# Reading a minibinder interface on a YceI family protein

The binder covers a surface of a YceI family protein from an Acidimicrobiia bacterium, made of a helix and the loops around it. The helix mixes nonpolar and charged side chains, and one neighboring loop is rich in leucine and valine. The 65-residue minibinder meets this surface mainly with its second and third helices.

Target sequence: MSEITRYRLSSEQSTVTIVGETSLHPITVNVTPDGWLEAAIEEGNFVPESPLRGEVEIAVIEFRSGNPLVDRETRRRLNSKRYPTIRGDLTEVVALDGPTATVKGTITFLGREVELEGDISLIDDGASTCHLAGSGQMDVQWWGLEPPTLLVLKMEPVVTVSIDLHFEPVEEL

Starting binder: MRRRRGRLSWKELGIFLIRAARRRGMSAEEAFELIYRLVQEHPDDFDDEDYDELFELLRDYEEGE

Co-folded model of the target and the binder:
């Protein structure tokens, strides 16, 4: 019987990266997430037919593009005072295939939930922690954002989101 | 705290660049790029009020035409 382990996200080791294309050049935002994971993992693989659950959350006020002017406009554009967070919840395991899971989840942002499907993968880096990576594209208009502009820049509505998450086991009591 | 006499602060340079860009008929995007690069190169030399002022000038860039 495989044992399900509870993990807490190591925020200091983890990053969510969002890349938006603009009329000038790409804008890359990095943000430190918080979250948790429950999974059964053996030798760098998901245990077949095991449960997989998790939640990841980012705060818009913590978005960092390397340019404070961009970061201020991003917070204004995303209405961060009313909608301070973006939360992803894993809702369904579609398939487990070794180090890769195909999952469905919801992303809650701007008061709306949007369901997405995608792959996440375990990365074997020799550490005792659980290291997960994934990426995908999202259209910000799914959450009702008007045609995306950042000040005077025209932005493509489809952004690329990447996750690089390090989870540490927590003690079961 | 030391103040520069007879020299532009980084915010004052930003304001100058936006106004010069507008006078030369540059697009709002080109003016934004000038400020984007200035802030990127000197991120610690602007306070919140400086950003607010630059932001208003960029937001009004096309309206003031």

All structures and binding changes here are computed by a model, and none is measured. Each variant edits the running best, initially the starting binder, and is compared with it. Edits are carried forward only where stated.

## 1. Val39→Gln and Tyr51→Phe

Binder Val39 rests on target Asn67 and Pro68, while Tyr51 lies against Pro68, Leu69 and Arg72. Status of the pair: predicted affinity falls below the running best. The model cannot place this variant reliably, so the cost of a polar glutamine cannot be separated from that of losing tyrosine's hydroxyl.

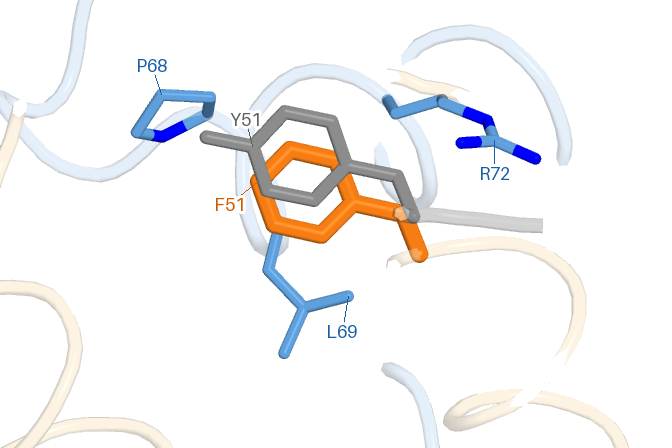
Tyr51→Phe beside target Pro68, Leu69 and Arg72, with the old side chain gray, the new one orange and the target's residues blue. Dashes in these pictures mark polar contacts in a single prediction; the description keeps to bonds found in a majority of the models.

## 2. Ala28→Phe, Glu33→Gln and Ile35→Glu

Binder Ala28 contacts target Val152, Glu33 touches Leu24 and hydrogen-bonds to His25, and Ile35 grazes Leu69. Swapping in these residues is expected to weaken binding. No dependable pose emerges. A charge beside nonpolar Leu69 is one possible cause, though no edit is isolated.

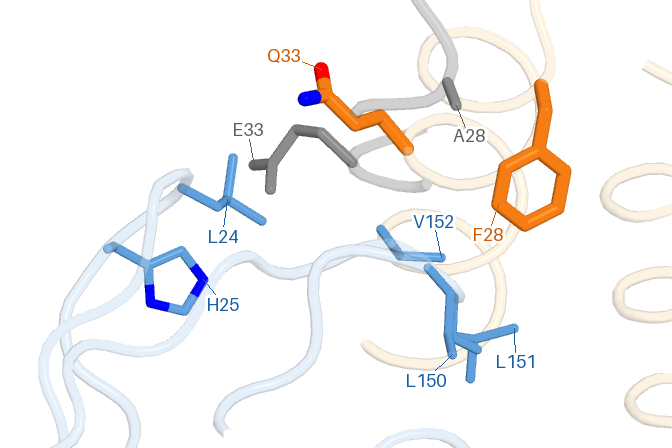
Ala28→Phe and Glu33→Gln near target Leu24, His25, Leu151 and Val152.

## 3. Phe32→Ala, Tyr36→Arg and Tyr51→Leu

Binder Phe32 covers target Leu151, Val152 and Leu153. Tyr36 sits against His25, Asn67 and Val70, with a backbone hydrogen bond to Asn67, and Tyr51 covers Pro68, Leu69 and Arg72. This combination matters because it impairs predicted binding. The docking becomes uncertain, perhaps because so much aromatic surface disappears at once.

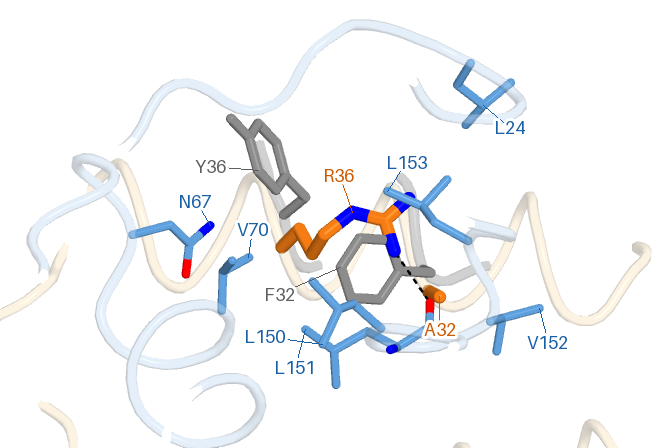
Tyr36→Arg and Phe32→Ala near target Asn67, Val70 and Leu151 to Leu153.

## 4. Arg59→Tyr

Binder Arg59 holds its positive charge close to target Arg76. Status of this edit: predicted affinity is about the same, and the running best stands. Tyrosine finds no lasting partner, and binder Leu58 loses its packing on target Leu151, which may offset any relief from repulsion.

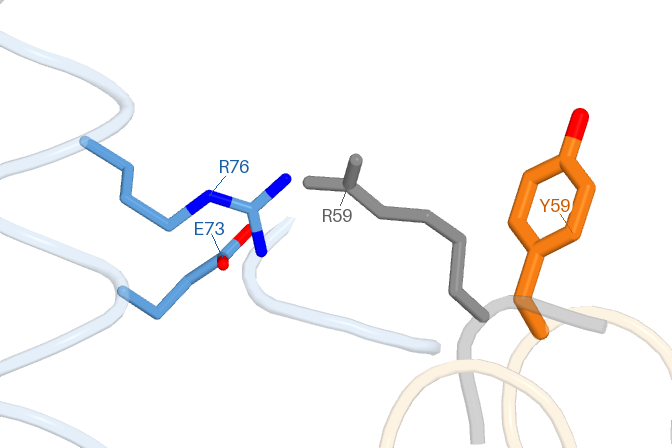
Arg59→Tyr beside target Glu73 and Arg76.

## 5. Phe55→Ile

Binder Phe55, on the third helix, leans on target Glu73, Arg76 and Leu151. Swapping in isoleucine gives a stronger predicted binder, which becomes the running best. Ile55 keeps Glu73 and Leu151 and reaches Leu69 and Arg72, while binder Asp48 now packs against Arg72. The compact, branched side chain probably seats better against the target helix than the ring does.

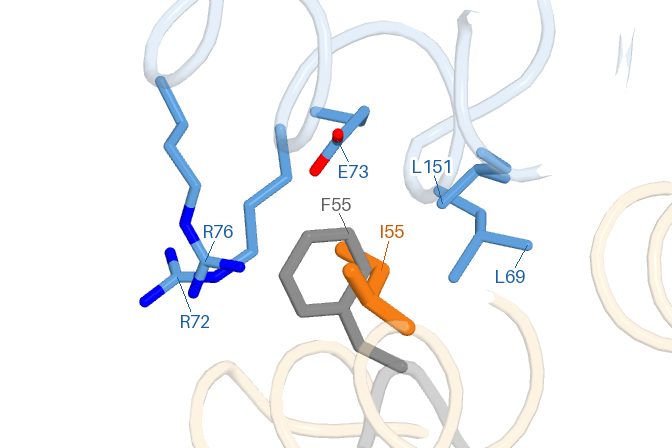
Phe55→Ile among target Leu69, Arg72, Glu73, Arg76 and Leu151.

## 6. Glu33→Ile, Asp48→Glu and Ile55→Val

Binder Glu33 meets target Leu24 and His25, Asp48 forms a salt bridge with Arg72, and Ile55 contacts Leu69, Arg72, Glu73 and Leu151. The set is instructive because it lowers modelled affinity. Glu48 preserves the bridge, but Ile33 cannot hydrogen-bond to His25, and Val55 only brushes the target. Valine may be too short here, although the edits share the result.

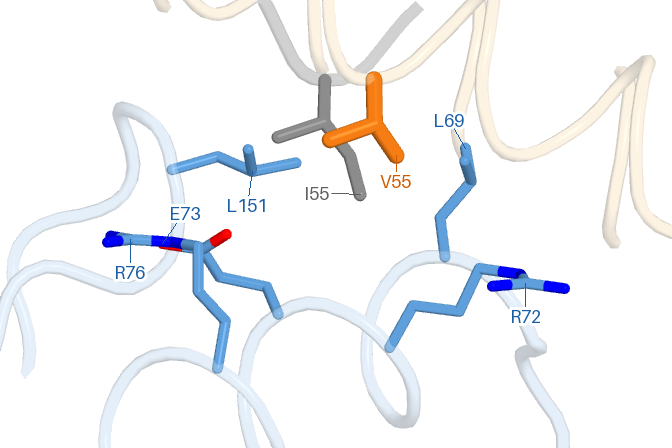
Ile55→Val among target Leu69, Arg72, Glu73 and Leu151.

## 7. Leu58→Arg

Binder Leu58 lightly touches target Leu69, Leu151 and Val152. Status of this edit: predicted affinity drops sharply. The model finds no convincing complex. Even a light contact can matter, and these oily surroundings probably accommodate a charge poorly.

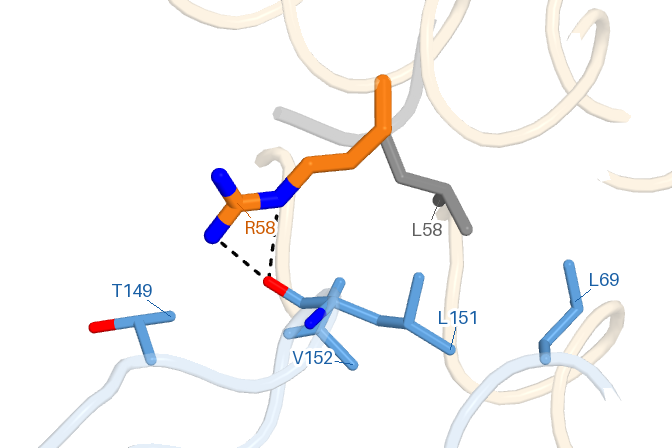
Leu58→Arg near target Leu69, Leu151 and Val152.

## 8. Tyr36→Leu, Gln40→Ile and Arg59→Tyr

Binder Tyr36 spans target His25, Asn67 and Val70, and Gln40 skims Gly66 and Asn67. Arg59 now pairs with Glu73 while remaining near Arg76. Swapping in all three is predicted to weaken binding. Tyr59 hydrogen-bonds to Glu73, Arg77 and the backbone of Thr149 and Leu151, but Leu36 keeps only its packing on Asn67, and Ile40 remains peripheral. The losses at position 36 may outweigh the gains in this setting.

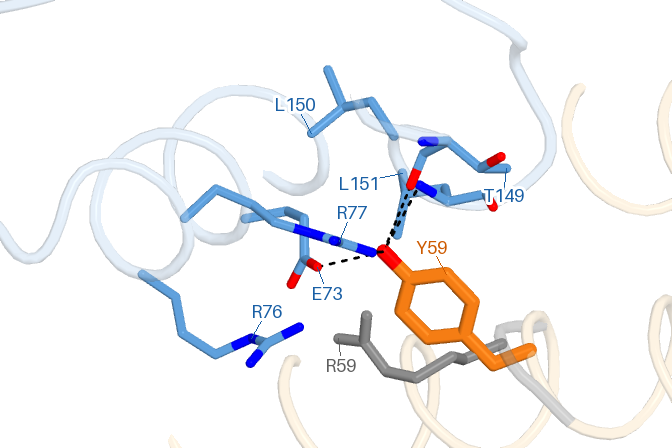
Arg59→Tyr near target Glu73, Arg77, Thr149 and Leu151.

## 9. Tyr51→Arg

Binder Tyr51 lies across target Pro68, Leu69 and Arg72. This edit deserves attention because it reduces predicted affinity. Arginine touches the same residues, so the contacts alone do not explain the loss. Its positive charge plausibly suits neither Arg72 nor the nonpolar pair.

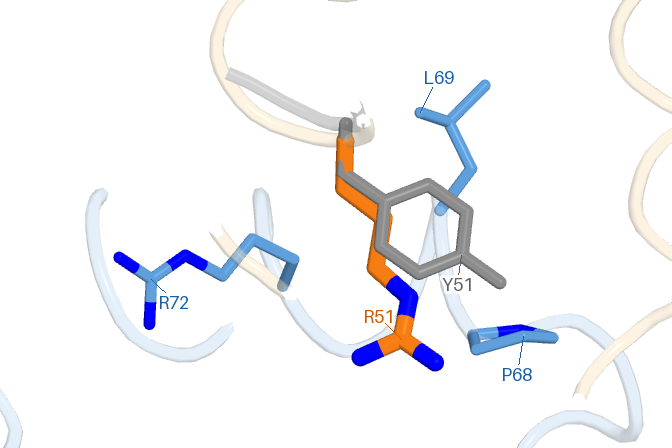
Tyr51→Arg against target Pro68, Leu69 and Arg72.

## 10. Glu33→Tyr and Tyr51→Pro

Binder Glu33 contacts target Leu24 and His25, and Tyr51 covers Pro68, Leu69 and Arg72. Status of the pair: computed affinity declines. Tyr33 keeps Leu24 but loses the His25 hydrogen bond, Pro51 gives up Pro68, and binder Asp48 no longer bridges to Arg72. Proline lacks the backbone NH that a helix uses and may distort this stretch.

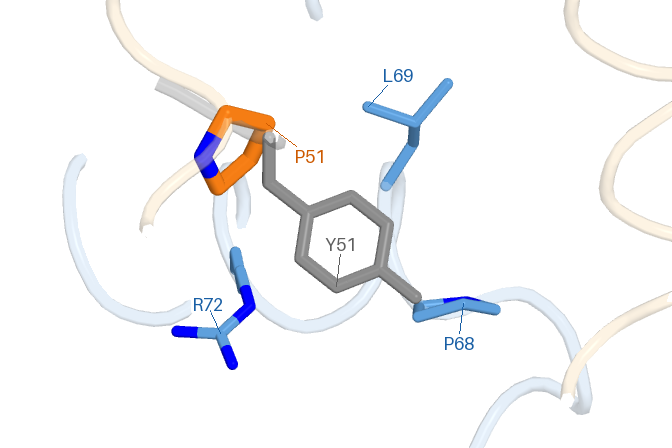
Tyr51→Pro against target Pro68, Leu69 and Arg72.

## 11. Asp48→Tyr

Binder Asp48 both packs against target Arg72 and pairs with its charge. Swapping in tyrosine leaves a weaker predicted binder. The ring still touches Arg72, but the salt bridge is gone, as is binder Ile55's contact with that arginine. Packing apparently cannot replace the negative charge.

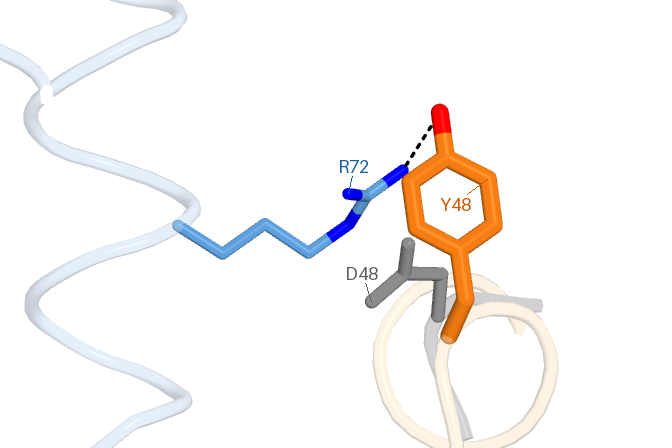
Asp48→Tyr beside target Arg72.

## 12. Phe32→Ala and Tyr36→Pro

Binder Phe32 rests on target Leu24 and Leu151 to Leu153, while Tyr36 engages His25, Asn67 and Val70. The pair is notable because it severely impairs modelled binding. No reliable arrangement is found. Proline could disrupt the second helix, though the accompanying alanine prevents a firm attribution.

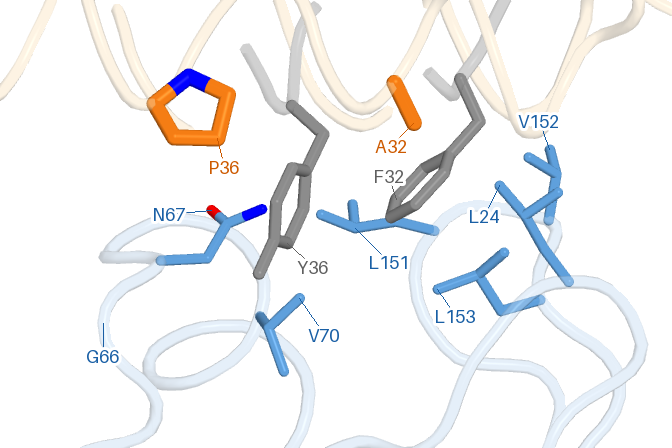
Phe32→Ala and Tyr36→Pro near target Leu24, Asn67, Val70 and Leu151 to Leu153.

## 13. Leu54→Asn

Binder Leu54 makes only glancing contact with target Leu69. Status of this edit: predicted affinity is greatly diminished. The binder's placement becomes uncertain. So faint a contact hardly explains this, and leucine may also support the binder's own fold, which polar asparagine would do poorly.

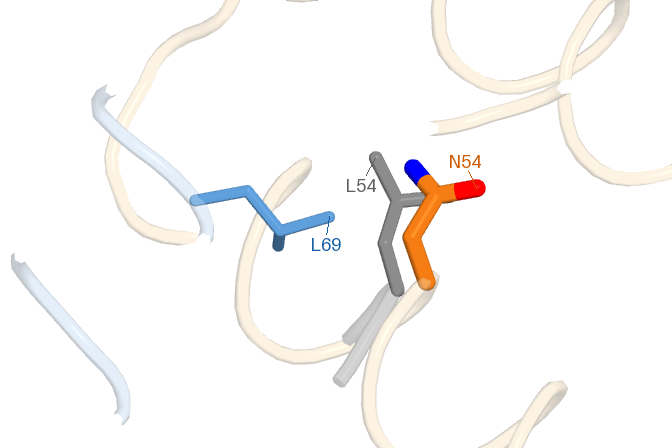
Leu54→Asn beside target Leu69.

## 14. Arg7→Gln, Tyr51→Leu and Arg59→Tyr

Binder Arg7, in a loop, has no persistent target contact. Tyr51 covers target Pro68, Leu69 and Arg72, and Arg59 sits by Glu73 and Arg76. Swapping in this trio gives a much stronger predicted binder and a new running best.

Gln7 stays clear of the target, and Leu51 keeps tyrosine's partners. Tyr59 packs on Glu73 and Leu151, hydrogen-bonding to the former and to the latter's backbone, while binder Glu56 gains a salt bridge with Arg76. Tyrosine seems suited to joining the target's helix and loop. It brings no gain alone in variant 4, however, so the benefit probably depends on the surrounding edits.

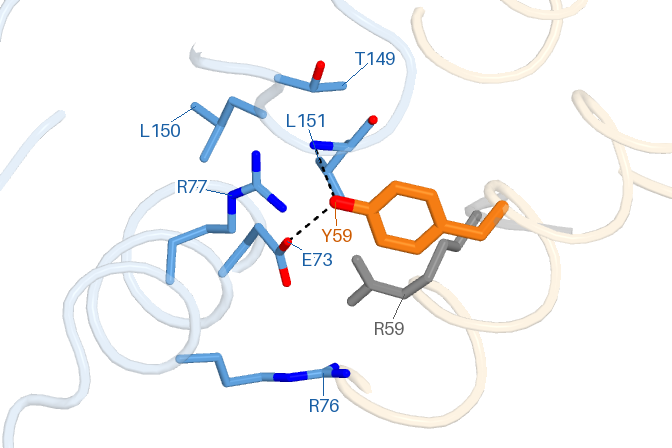
Arg59→Tyr between target Glu73, Arg76 and Leu151.

## 15. Glu33→Asp and Leu58→Pro

Binder Glu33 hydrogen-bonds to target His25, and Leu58 grazes Leu69 and Val152. This pair is informative because it greatly reduces predicted binding. Asp33 touches Leu24 but misses His25, Pro58 packs on Val152, and binder Ala28 and Pro43 lose their target packing. A proline disturbing the third helix is a plausible but unisolated cause.

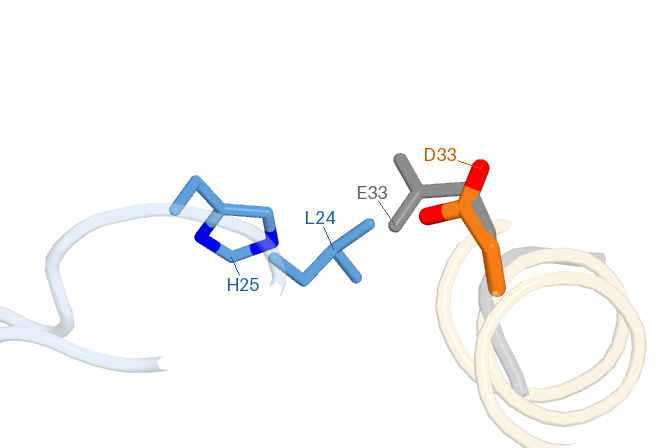
Glu33→Asp beside target Leu24 and His25.

## 16. Phe32→Ala and Glu56→Asp

Binder Phe32 covers target Leu151 to Leu153, and Glu56 pairs with Arg76. Status of the pair: predicted affinity improves, making this the running best. Ala32 only brushes the loop, and Asp56 keeps the bridge. Binder Ile35 now packs on target Leu69, Glu29 reaches Leu153, and Asp52 gains a backbone hydrogen bond with Arg76.

The smaller side chains may let the helices settle differently, though neither earns the credit alone. Ala32 also appears in variants 3 and 12, so those losses may owe more to its companions.

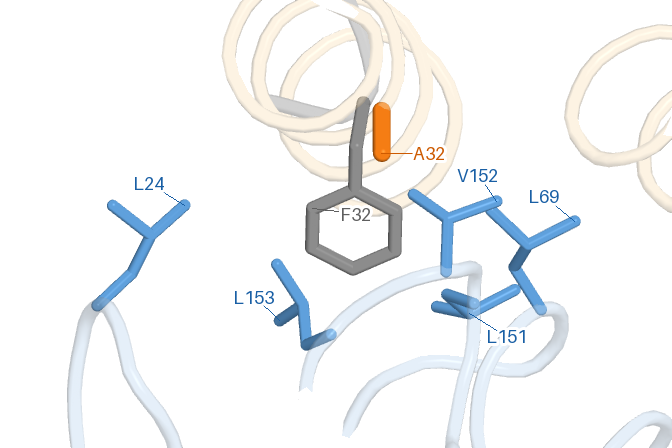
Phe32→Ala near target Leu69 and Leu151 to Leu153.

## 17. Pro43→Gly

Binder Pro43, in the loop between the contacting helices, rests on target Pro68. Swapping in glycine leaves predicted binding about equal, and the running best stays. Glycine scarcely reaches Pro68, suggesting that this edge contact contributes little.

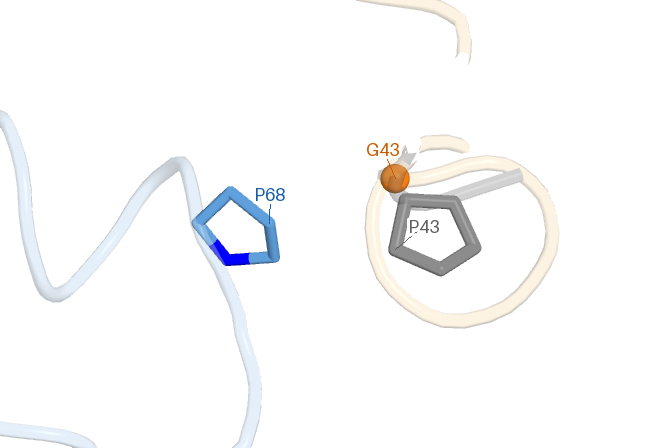
Pro43→Gly beside target Pro68.

## 18. Ala28→Tyr, Glu33→Lys and Tyr36→Leu

Binder Ala28 skims target Val152, Glu33 bonds to His25, and Tyr36 meets His25, Asn67 and Val70. The set is interesting because it hardly moves predicted affinity, and it is not carried forward. Lys33 loses the His25 bond, but Tyr28 packs on Leu151 and Val152 and hydrogen-bonds to the Leu151 backbone. Leu36 keeps the backbone bond to Asn67 and finds Leu69 and Leu151. Gains and losses appear to cancel.

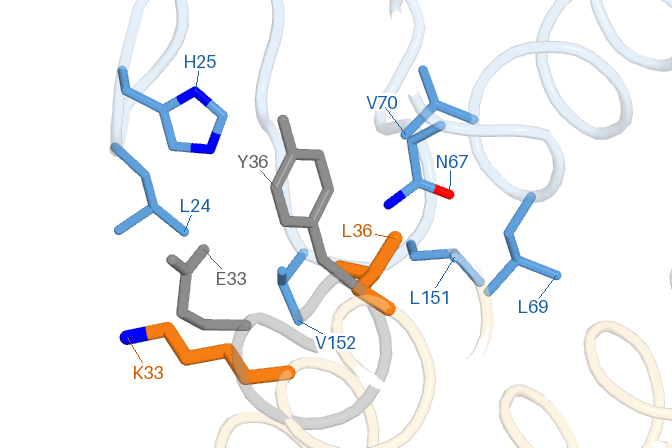
Tyr36→Leu and Glu33→Lys near target His25, Asn67, Leu69 and Leu151.

## 19. Leu51→Val

Binder Leu51 sits against target Pro68, Leu69 and Arg72. Status of this edit: predicted affinity decreases. Valine keeps those partners, but binder Asp48 loses its packing on Arg72 and Asp52 its backbone bond with Arg76. Valine's shorter reach and weaker helix preference may shift the neighboring residues.

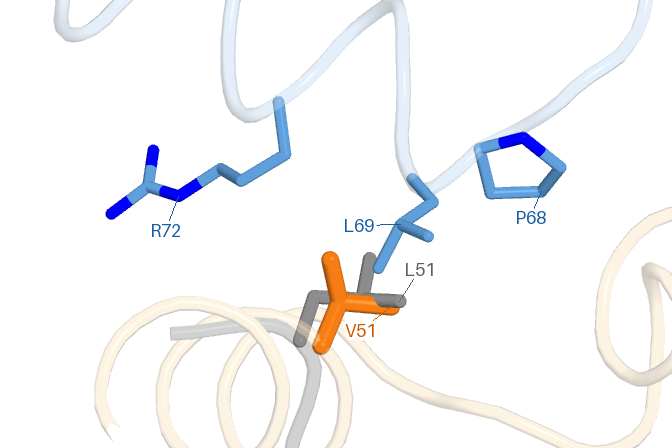
Leu51→Val against target Pro68, Leu69 and Arg72.

## What this target wants from a binder

Variant 16 is the overall best, with a confidently modelled interface and much stronger predicted binding than the start. It carries Arg7→Gln, Phe32→Ala, Tyr51→Leu, Phe55→Ile, Glu56→Asp and Arg59→Tyr.

Final binder: MRRRRGQLSWKELGIFLIRAARRRGMSAEEAAELIYRLVQEHPDDFDDEDLDELIDLLYDYEEGE

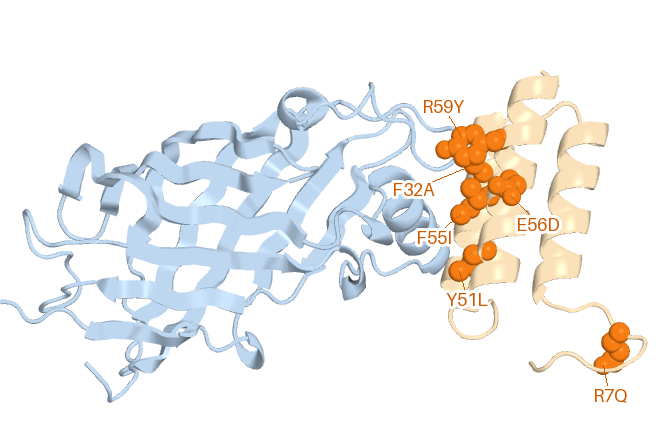
The whole final complex, with the target pale blue, the binder pale orange and side chains that differ from the start as orange spheres.

The predictions favor medium-sized aliphatic side chains against the target helix around Pro68, Leu69 and Arg72. Binder Leu51 and Ile55 supply these, supported by Ile35 and Val39. Acids at binder positions 48, 52 and 56 complement the target's arginines, pairing in the final model with Arg75, Arg72 and Arg76. In this setting, Tyr59 links target Glu73 to the Leu151 loop.

On the second helix, binder Tyr36 engages target His25, Asn67 and Val70, while Glu29 and Glu33 hydrogen-bond to Ser23 and His25. Position 32 can be small, and positions 33 and 36 tolerate change when other contacts appear to compensate.

The predictions favor keeping leucine at binder positions 54 and 58, however light their contacts look. They argue against arginine or valine at 51, against replacing the acid at 48 with tyrosine and, less directly, against proline within either contacting helix.